Interviewer: The target is YdbC, an uncharacterized protein from Bacillus subtilis.

Target sequence: MLIKKMICEVDAANAEAFAKAQSQWEALSHISGFIKQAGGWRKTIDEPLTAEIISVWENREAYDHFMENEHDSIYEENDQKAVILSIEVTVYEEDKPFVHDLLHNPDIRYEPNWTVLKA

Starting minibinder: SERGRRVIRANLELVRRRYPGLDEDELLIKVHSLTFDPAHLSPKAKREEVRDYLEYAEERGLRRAARAFREVLRRL

Backbone model:
Amino acid sequence: MLIKKMICEVDAANAEAFAKAQSQWEALSHISGFIKQAGGWRKTIDEPLTAEIISVWENREAYDHFMENEHDSIYEENDQKAVILSIEVTVYEEDKPFVHDLLHNPDIRYEPNWTVLKA
Amino acid sequence: SERGRRVIRANLELVRRRYPGLDEDELLIKVHSLTFDPAHLSPKAKREEVRDYLEYAEERGLRRAARAFREVLRRL
Repeated sequence: MLIKKMICEVDAANAEAFAKAQSQWEALSHISGFIKQAGGWRKTIDEPLTAEIISVWENREAYDHFMENEHDSIYEENDQKAVILSIEVTVYEEDKPFVHDLLHNPDIRYEPNWTVLKA
Repeated sequence: SERGRRVIRANLELVRRRYPGLDEDELLIKVHSLTFDPAHLSPKAKREEVRDYLEYAEERGLRRAARAFREVLRRL
């Protein structure tokens, strides 16, 4: 399975705007090869705040097709980029048995509205 | 694009408060380094975003920043 991990630094003053933008990824549920997305805030008192988002894909080909054809319009519509201080993305392969732990990290306070499931 | 330049201005306002000692060339390069991740963008969007930064730098006479973004475009 292909994993996309996104880490964003966000000023506390922008946390609500970021959360609203991140909740607007429901179009993923209809994308071929998409499996699941979840995310939340790191359980730290440090500033700036850190958001972590994991998306899971069947394979690299499905992920690459999504990135080439569909991602940018959703990202732009959400206005998410204008409210972040920094972004770091890691894309890697992971075996299916280990995917559950990536989506249930005890150090993350999950945001239910950021969860997207395949329809 | 106009939307891309508006986003750059918004990010400059956010990041300037964190790095008050940077000149405008350095600040624009810093914003790009913090918010540009080639693994987050499509191949088309990578080039378009760097072009937006280059155009912003050229319009403002930020010669060091413009040179840096031309180099980034060459490597994409």

Designer: Every structure and outcome here comes from computed predictions, not from measurement.

Interviewer: How does the binder mutation H40W affect predicted affinity for the target?

Designer: Predicted affinity decreases. A loop histidine becomes a larger tryptophan, but neither version has a reliable placement on the target, so contacts cannot explain the drop. The starting sequence remains the working design.

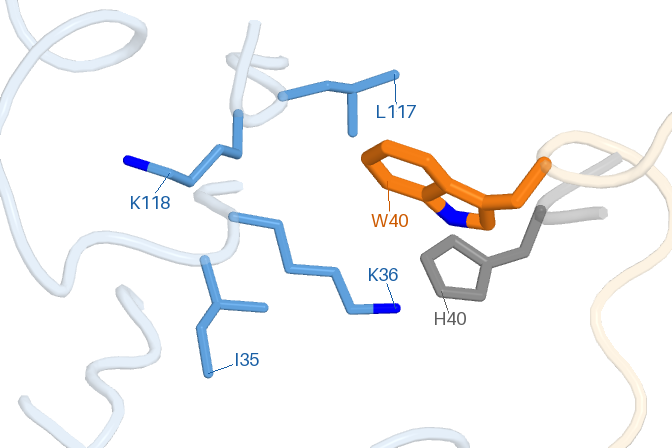
H40W is shown with the old side chain in gray, the new one in orange, and target residues I35, K36, L117 and K118 in blue, with the old binder laid onto the new pose. Only one of the repeated predictions is pictured each time, with dashes for its possible hydrogen bonds; the discussion ignores those that don't recur across predictions.

Interviewer: True or false: a variant with R18F and S42K is expected to bind about as well as the working design.

Designer: False; it is expected to bind worse. The binder's first helix trades a positive charge for an aromatic ring, and a loop gains a lysine. The binding mode stays uncertain, and neither mutation is kept.

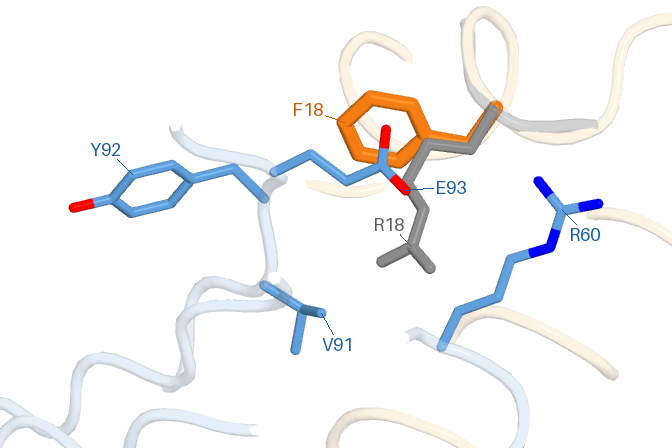
R18F is shown with target residues R60, V91, Y92 and E93, with the old binder overlaid on the new pose.

Interviewer: Is E49S predicted to be an improvement?

Designer: No, a step backward. It removes a negative charge from the binder's third helix. With no dependable complex before or after, I cannot tie that to a contact. The glutamate stays.

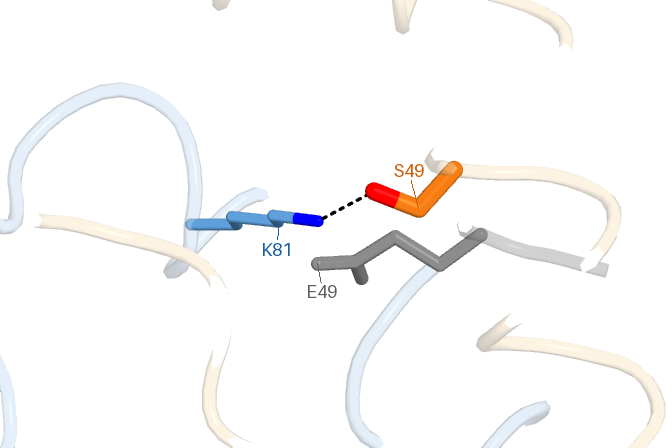
E49S is shown with target K81.

Interviewer: Is the L34W variant a stronger binder in the predictions?

Designer: No, it is predicted to be weaker. A bulky ring replaces leucine in the binder's second helix, and there is still no settled interface to interpret. The leucine stays.

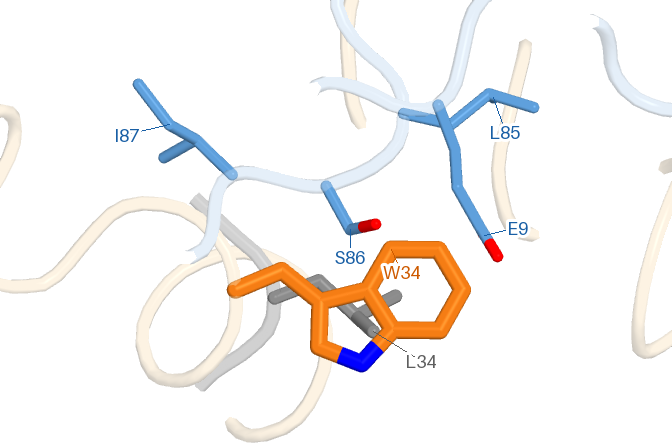
L34W is shown with target E9, L85, S86 and I87.

Interviewer: What do H40N and E48R together do to affinity?

Designer: Predicted affinity increases greatly, and the binder now has a well-defined site. Its loop residue N40 hydrogen-bonds to target K4 and rests against target V89, while R48, in its third helix, forms a salt bridge with target E76. A compact amide may fit where histidine does not, and the charge reversal may turn repulsion into attraction, but I cannot divide the credit. This becomes the working design.

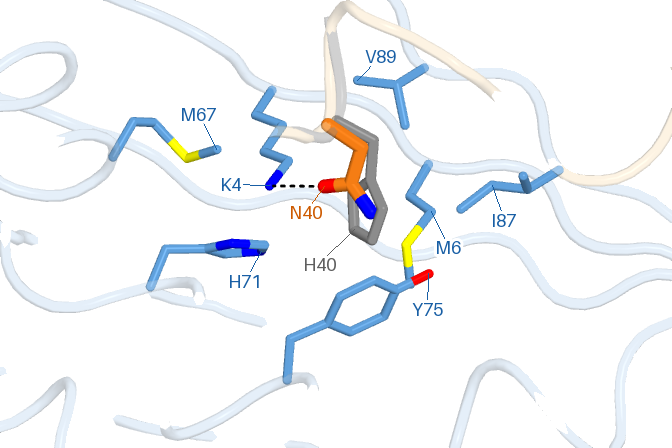
H40N is shown with target K4, M6, M67, H71, Y75, I87 and V89.

Interviewer: Suppose I claim that N11Q leaves predicted binding about the same. True or false?

Designer: True. Binder N11, in the first helix, hydrogen-bonds to the backbone of target K81, whereas the longer glutamine only grazes that residue. The salt bridge from binder R18 to target D11 also goes, suggesting that neither link is decisive here. The mutation is not carried forward.

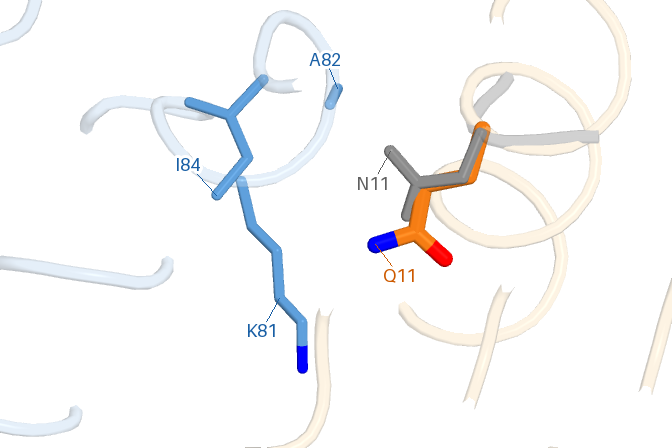
N11Q is shown with target K81, A82 and I84.

Interviewer: Do the predictions make L14V an improvement on the working design?

Designer: No, a setback, so leucine stays. From the first helix, binder L14 lies against target V83, while valine meets target L85 instead. Binder N40 gains contact with target I87, and binder S42 and A45 with target D72, but binder N11, R18 and D37 lose links to target K81, D11 and E88, respectively. The shorter side chain may seat the helix differently.

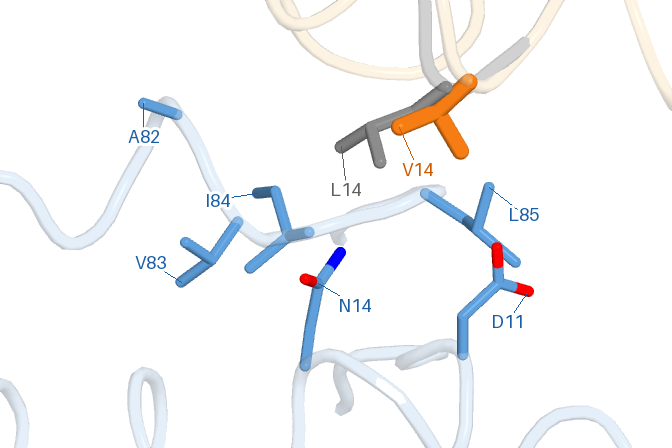
L14V is shown with target D11, N14, A82, V83, I84 and L85.

Interviewer: Does D37N make a stronger binder?

Designer: No, a weaker one as modelled. Binder loop residue D37 touches target E88 and V89 and hydrogen-bonds to the latter's backbone. Asparagine keeps only the packing against V89, and binder N11 and R18 lose contacts with target K81 and P48. A carboxylate is probably the better acceptor for that backbone bond. Aspartate is retained.

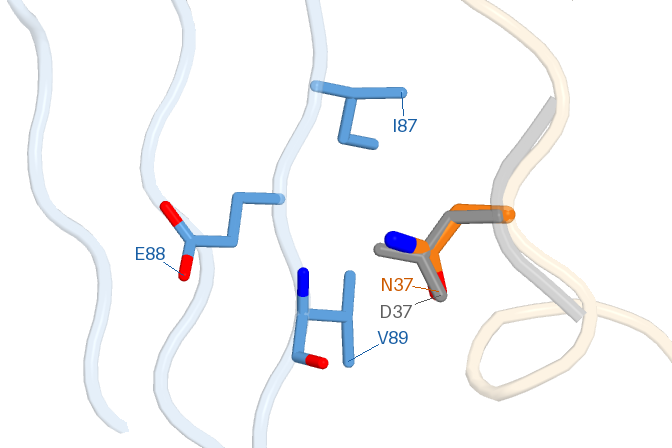
D37N is shown with target I87, E88 and V89.

Interviewer: Evaluate the effect of H32F on affinity.

Designer: Computed affinity increases, and H32F joins the working design. Neither histidine nor phenylalanine at this second-helix position makes lasting contact with the target, so the interface does not explain the gain. The more hydrophobic ring might stabilize the binder's own fold, though that is conjecture.

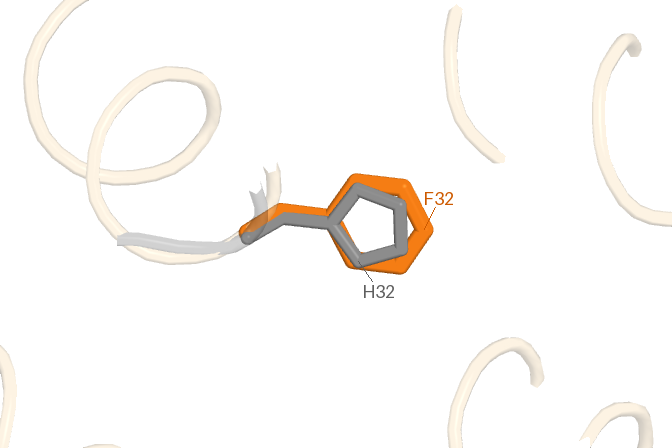
H32F is shown with no target residue close enough to be drawn.

Interviewer: True or false: with N11Q and D23T together, expected binding roughly matches the working design's.

Designer: True. This time binder Q11 keeps the hydrogen bond to the backbone of target K81 and also leans against that residue. Binder loop position 23 has no persistent target contact either way. A new backbone hydrogen bond from binder A39 to target Y63 may offset the lost salt bridge from binder R3 to target D79. Neither mutation is adopted.

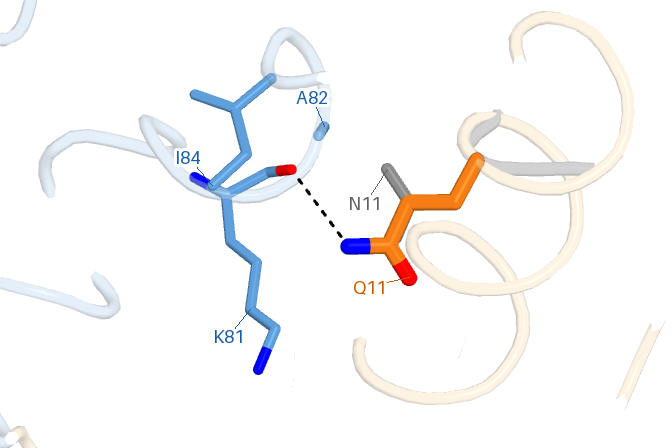
N11Q is shown beside target K81, A82 and I84.

Interviewer: Is the pair L41M and A45H predicted to improve on the working design?

Designer: No, it is a step backward and is dropped. Binder loop position 41 only brushes the target with either side chain. In the third helix, binder A45 touches target D72, while histidine packs against and hydrogen-bonds to target D72 and E76. Other links appear too, but binder V7 leaves target A82, and binder D37 loses its bond to the backbone of target V89. The added contacts may come at the expense of the overall fit.

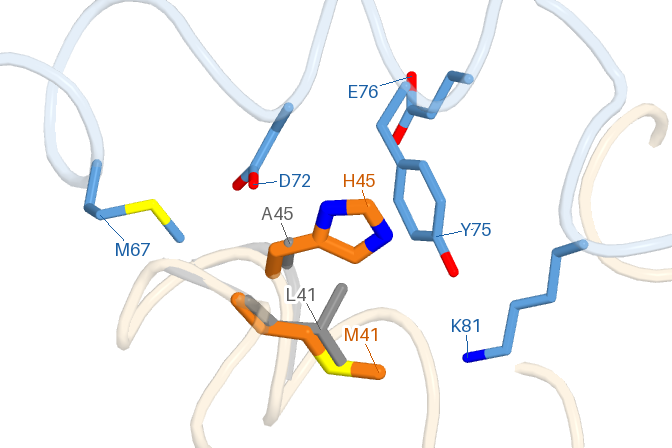
A45H and L41M are shown with target M67, D72, Y75, E76 and K81.

Interviewer: Is a variant with R6K and S42H a stronger binder?

Designer: No, it is predicted to be far weaker. In the working design, first-helix R6 forms a salt bridge with target D79, and loop residue S42 hydrogen-bonds to target D72. The variant no longer docks convincingly. Lysine keeps the charge but has less reach, and histidine may crowd the serine's space; either could be responsible. Both are discarded.

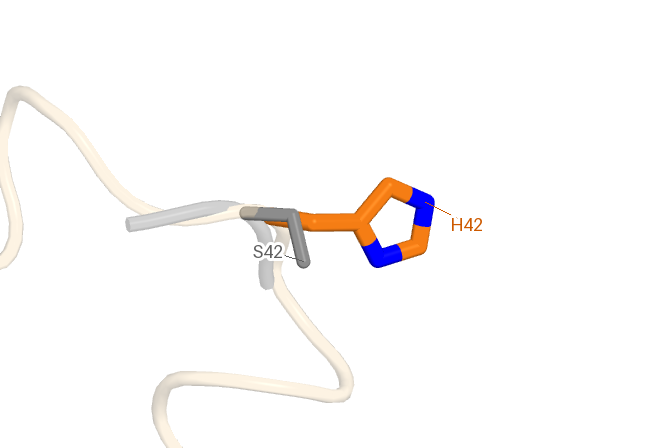
S42H is shown with the old binder overlaid on the new pose and no target residue near enough to draw.

Interviewer: What effect does A10I have on affinity?

Designer: Modelled affinity decreases, so alanine stays. Both side chains meet target A82 from the binder's first helix, but the surrounding contacts shift. Among other changes, binder R3 switches its salt bridge from target D79 to E76, and binder N11 loses its bond to the backbone of target K81. I infer that the branched isoleucine nudges the helix out of a close fit.

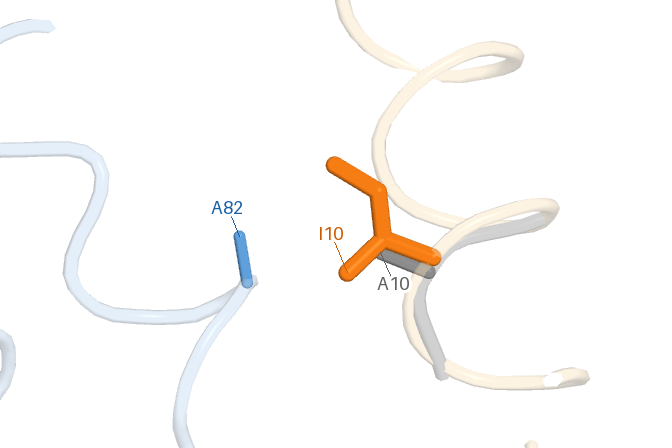
A10I is shown with target A82.

Interviewer: The claim is that the R6N and A39W variant and the working design have similar predicted affinity. True or false?

Designer: False; the variant is predicted to bind worse. Binder loop residue W39 extends alanine's packing on target V89 to V91 and adds a backbone hydrogen bond to target Y63. However, binder N6 gives up the salt bridge to target D79, and the one from binder R48 to target E76 also disappears. Those losses may outweigh the new packing. Neither mutation is kept.

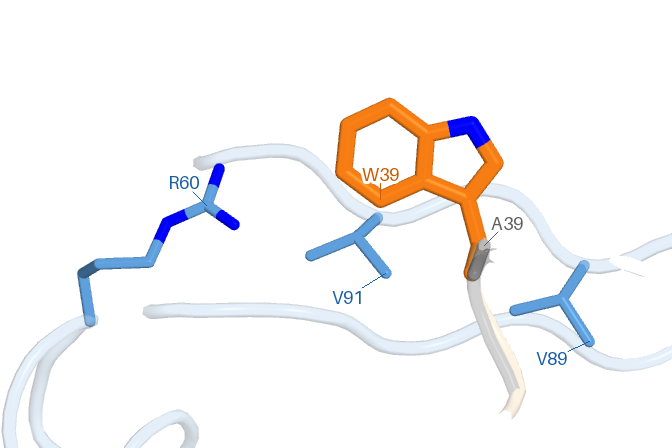
A39W is shown with target R60, V89 and V91.

Interviewer: Are L34F and E49W together expected to be an improvement?

Designer: No, a large step backward, and the working design stands. Binder L34 lies against target S86 and shares a backbone-to-backbone hydrogen bond with target I87, while binder E49 packs and forms a salt bridge with target K81. With both aromatics, the placement becomes unreliable. Extra bulk, lost charge or both could account for it, consistent with the earlier L34W and E49S results.

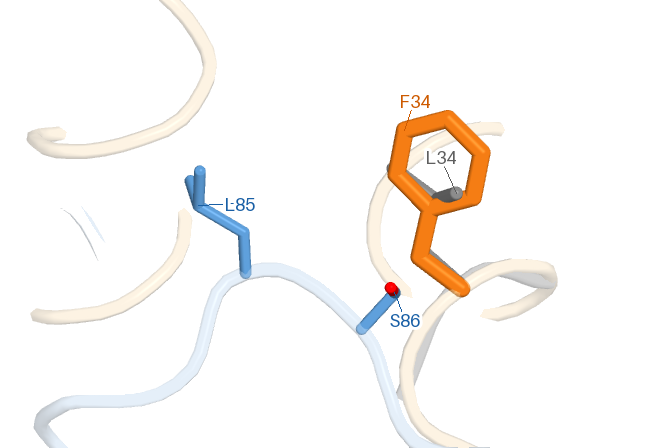
L34F is shown with target L85 and S86.

Interviewer: Does combining D37H and N40I strengthen binding?

Designer: No, computed binding is far weaker, with no clear docking position. Binder D37 normally bonds to the backbone of target V89, and binder N40 to target K4 and H71. Histidine removes the carboxylate and isoleucine's side chain cannot hydrogen-bond, so the loop plausibly loses its polar anchors. The pair is left out.

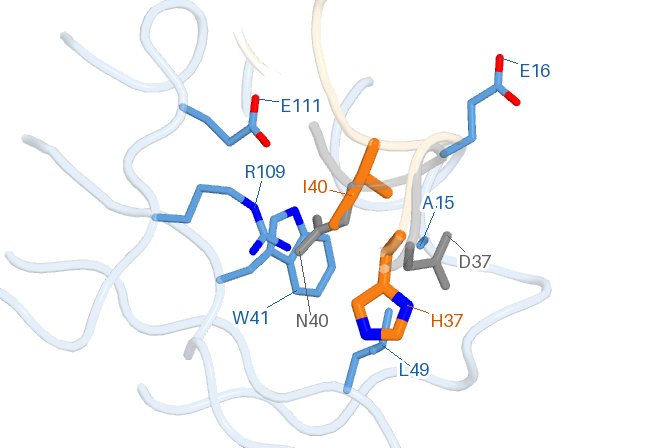
N40I and D37H are shown with target A15, E16, W41, L49, R109 and E111, with the old binder overlaid on the new pose.

Interviewer: How does A45G change affinity?

Designer: Predicted affinity increases, and the mutation enters the working design. Alanine sits against target D72, whereas glycine hardly reaches it, and binder N40 gains packing against target I87. Glycine usually costs helix stability, but removing the methyl group may let the nearby loop settle closer. That would also fit the setback with the larger histidine, although it came paired with L41M.

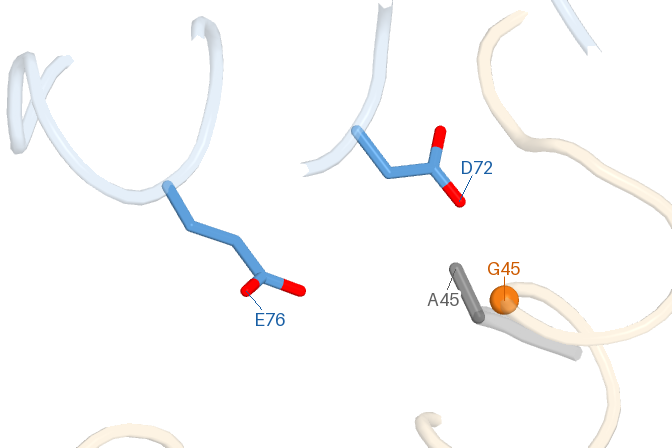
A45G is shown with target D72 and E76.

Interviewer: True or false: N40F leaves modelled binding about equal.

Designer: False; modelled binding is far worse, so asparagine stays. Binder N40 hydrogen-bonds to target K4 and H71 while nestling against target I87 and V89. With phenylalanine, no trustworthy arrangement remains. This single mutation shows that the position matters, and a need for a compact polar side chain would also fit the histidine, tryptophan and isoleucine versions.

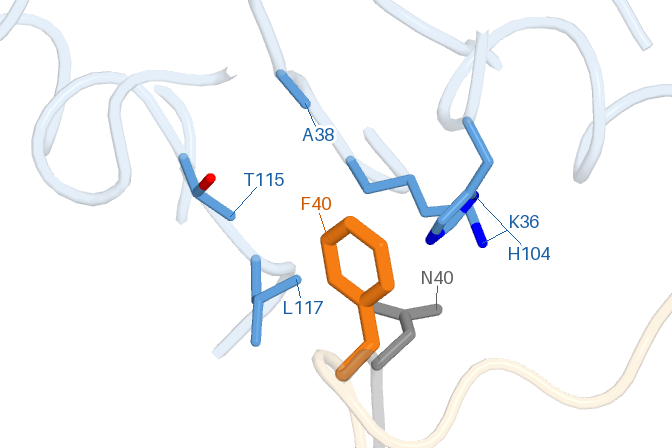
N40F is shown with target K36, A38, H104, T115 and L117, with the old binder overlaid on the new pose.

Interviewer: Is the L54I variant a stronger binder than the working design?

Designer: Yes, it is predicted to be slightly stronger, and it is kept. This position in the binder's third helix has no consistent target contact with either side chain, so contacts leave the small gain unexplained.

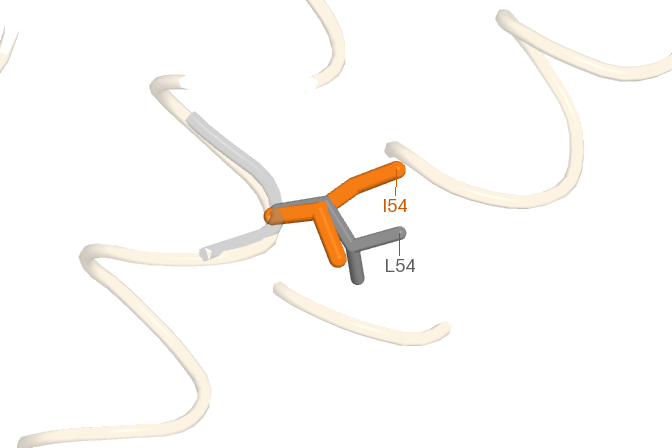
L54I is shown with no target residue close enough to be drawn.

Interviewer: Which design comes out best overall?

Designer: The one carrying H32F, H40N, A45G, E48R and L54I. It is predicted to bind far better than the start, with a confidently modelled interface.

Final sequence: SERGRRVIRANLELVRRRYPGLDEDELLIKVFSLTFDPANLSPKGKRREVRDYIEYAEERGLRRAARAFREVLRRL

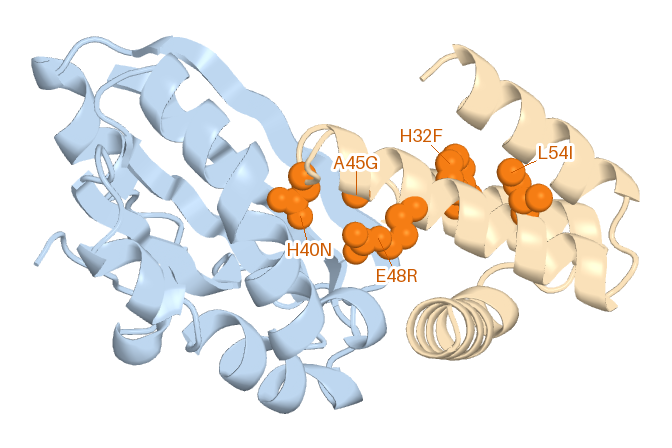
The whole final complex is shown with the target in pale blue, the binder in pale orange, and side chains that differ from the start as orange spheres.

Interviewer: What does this target want from a binder?

Designer: The predictions favor a binder loop with compact polar side chains: asparagine at 40 for target K4 and H71, aspartate at 37 for the backbone of target V89, and serine at 42 for target D72. They also favor complementary charges, with binder R3 and R6 facing target D79, binder R48 facing target E76, and binder E49 facing target K81. The support for binder positions 6, 42 and 48 comes from paired mutations, and for position 3 from contacts alone.

For packing, they favor modest nonpolar side chains: binder V7 and A10 against target A82, binder L14 against target V83, and binder L34 against target S86. Glycine does best among the residues tried at binder position 45, while binder F32 and, slightly, I54 help without steady target contact.

They argue against aromatic bulk at binder positions 34 and 40, enlarging 10, shortening 14, and removing the charge at 37 or 49. Several variants gain contacts and still fare worse, so the predictions favor preserving the close fit and its polar anchors over adding larger side chains.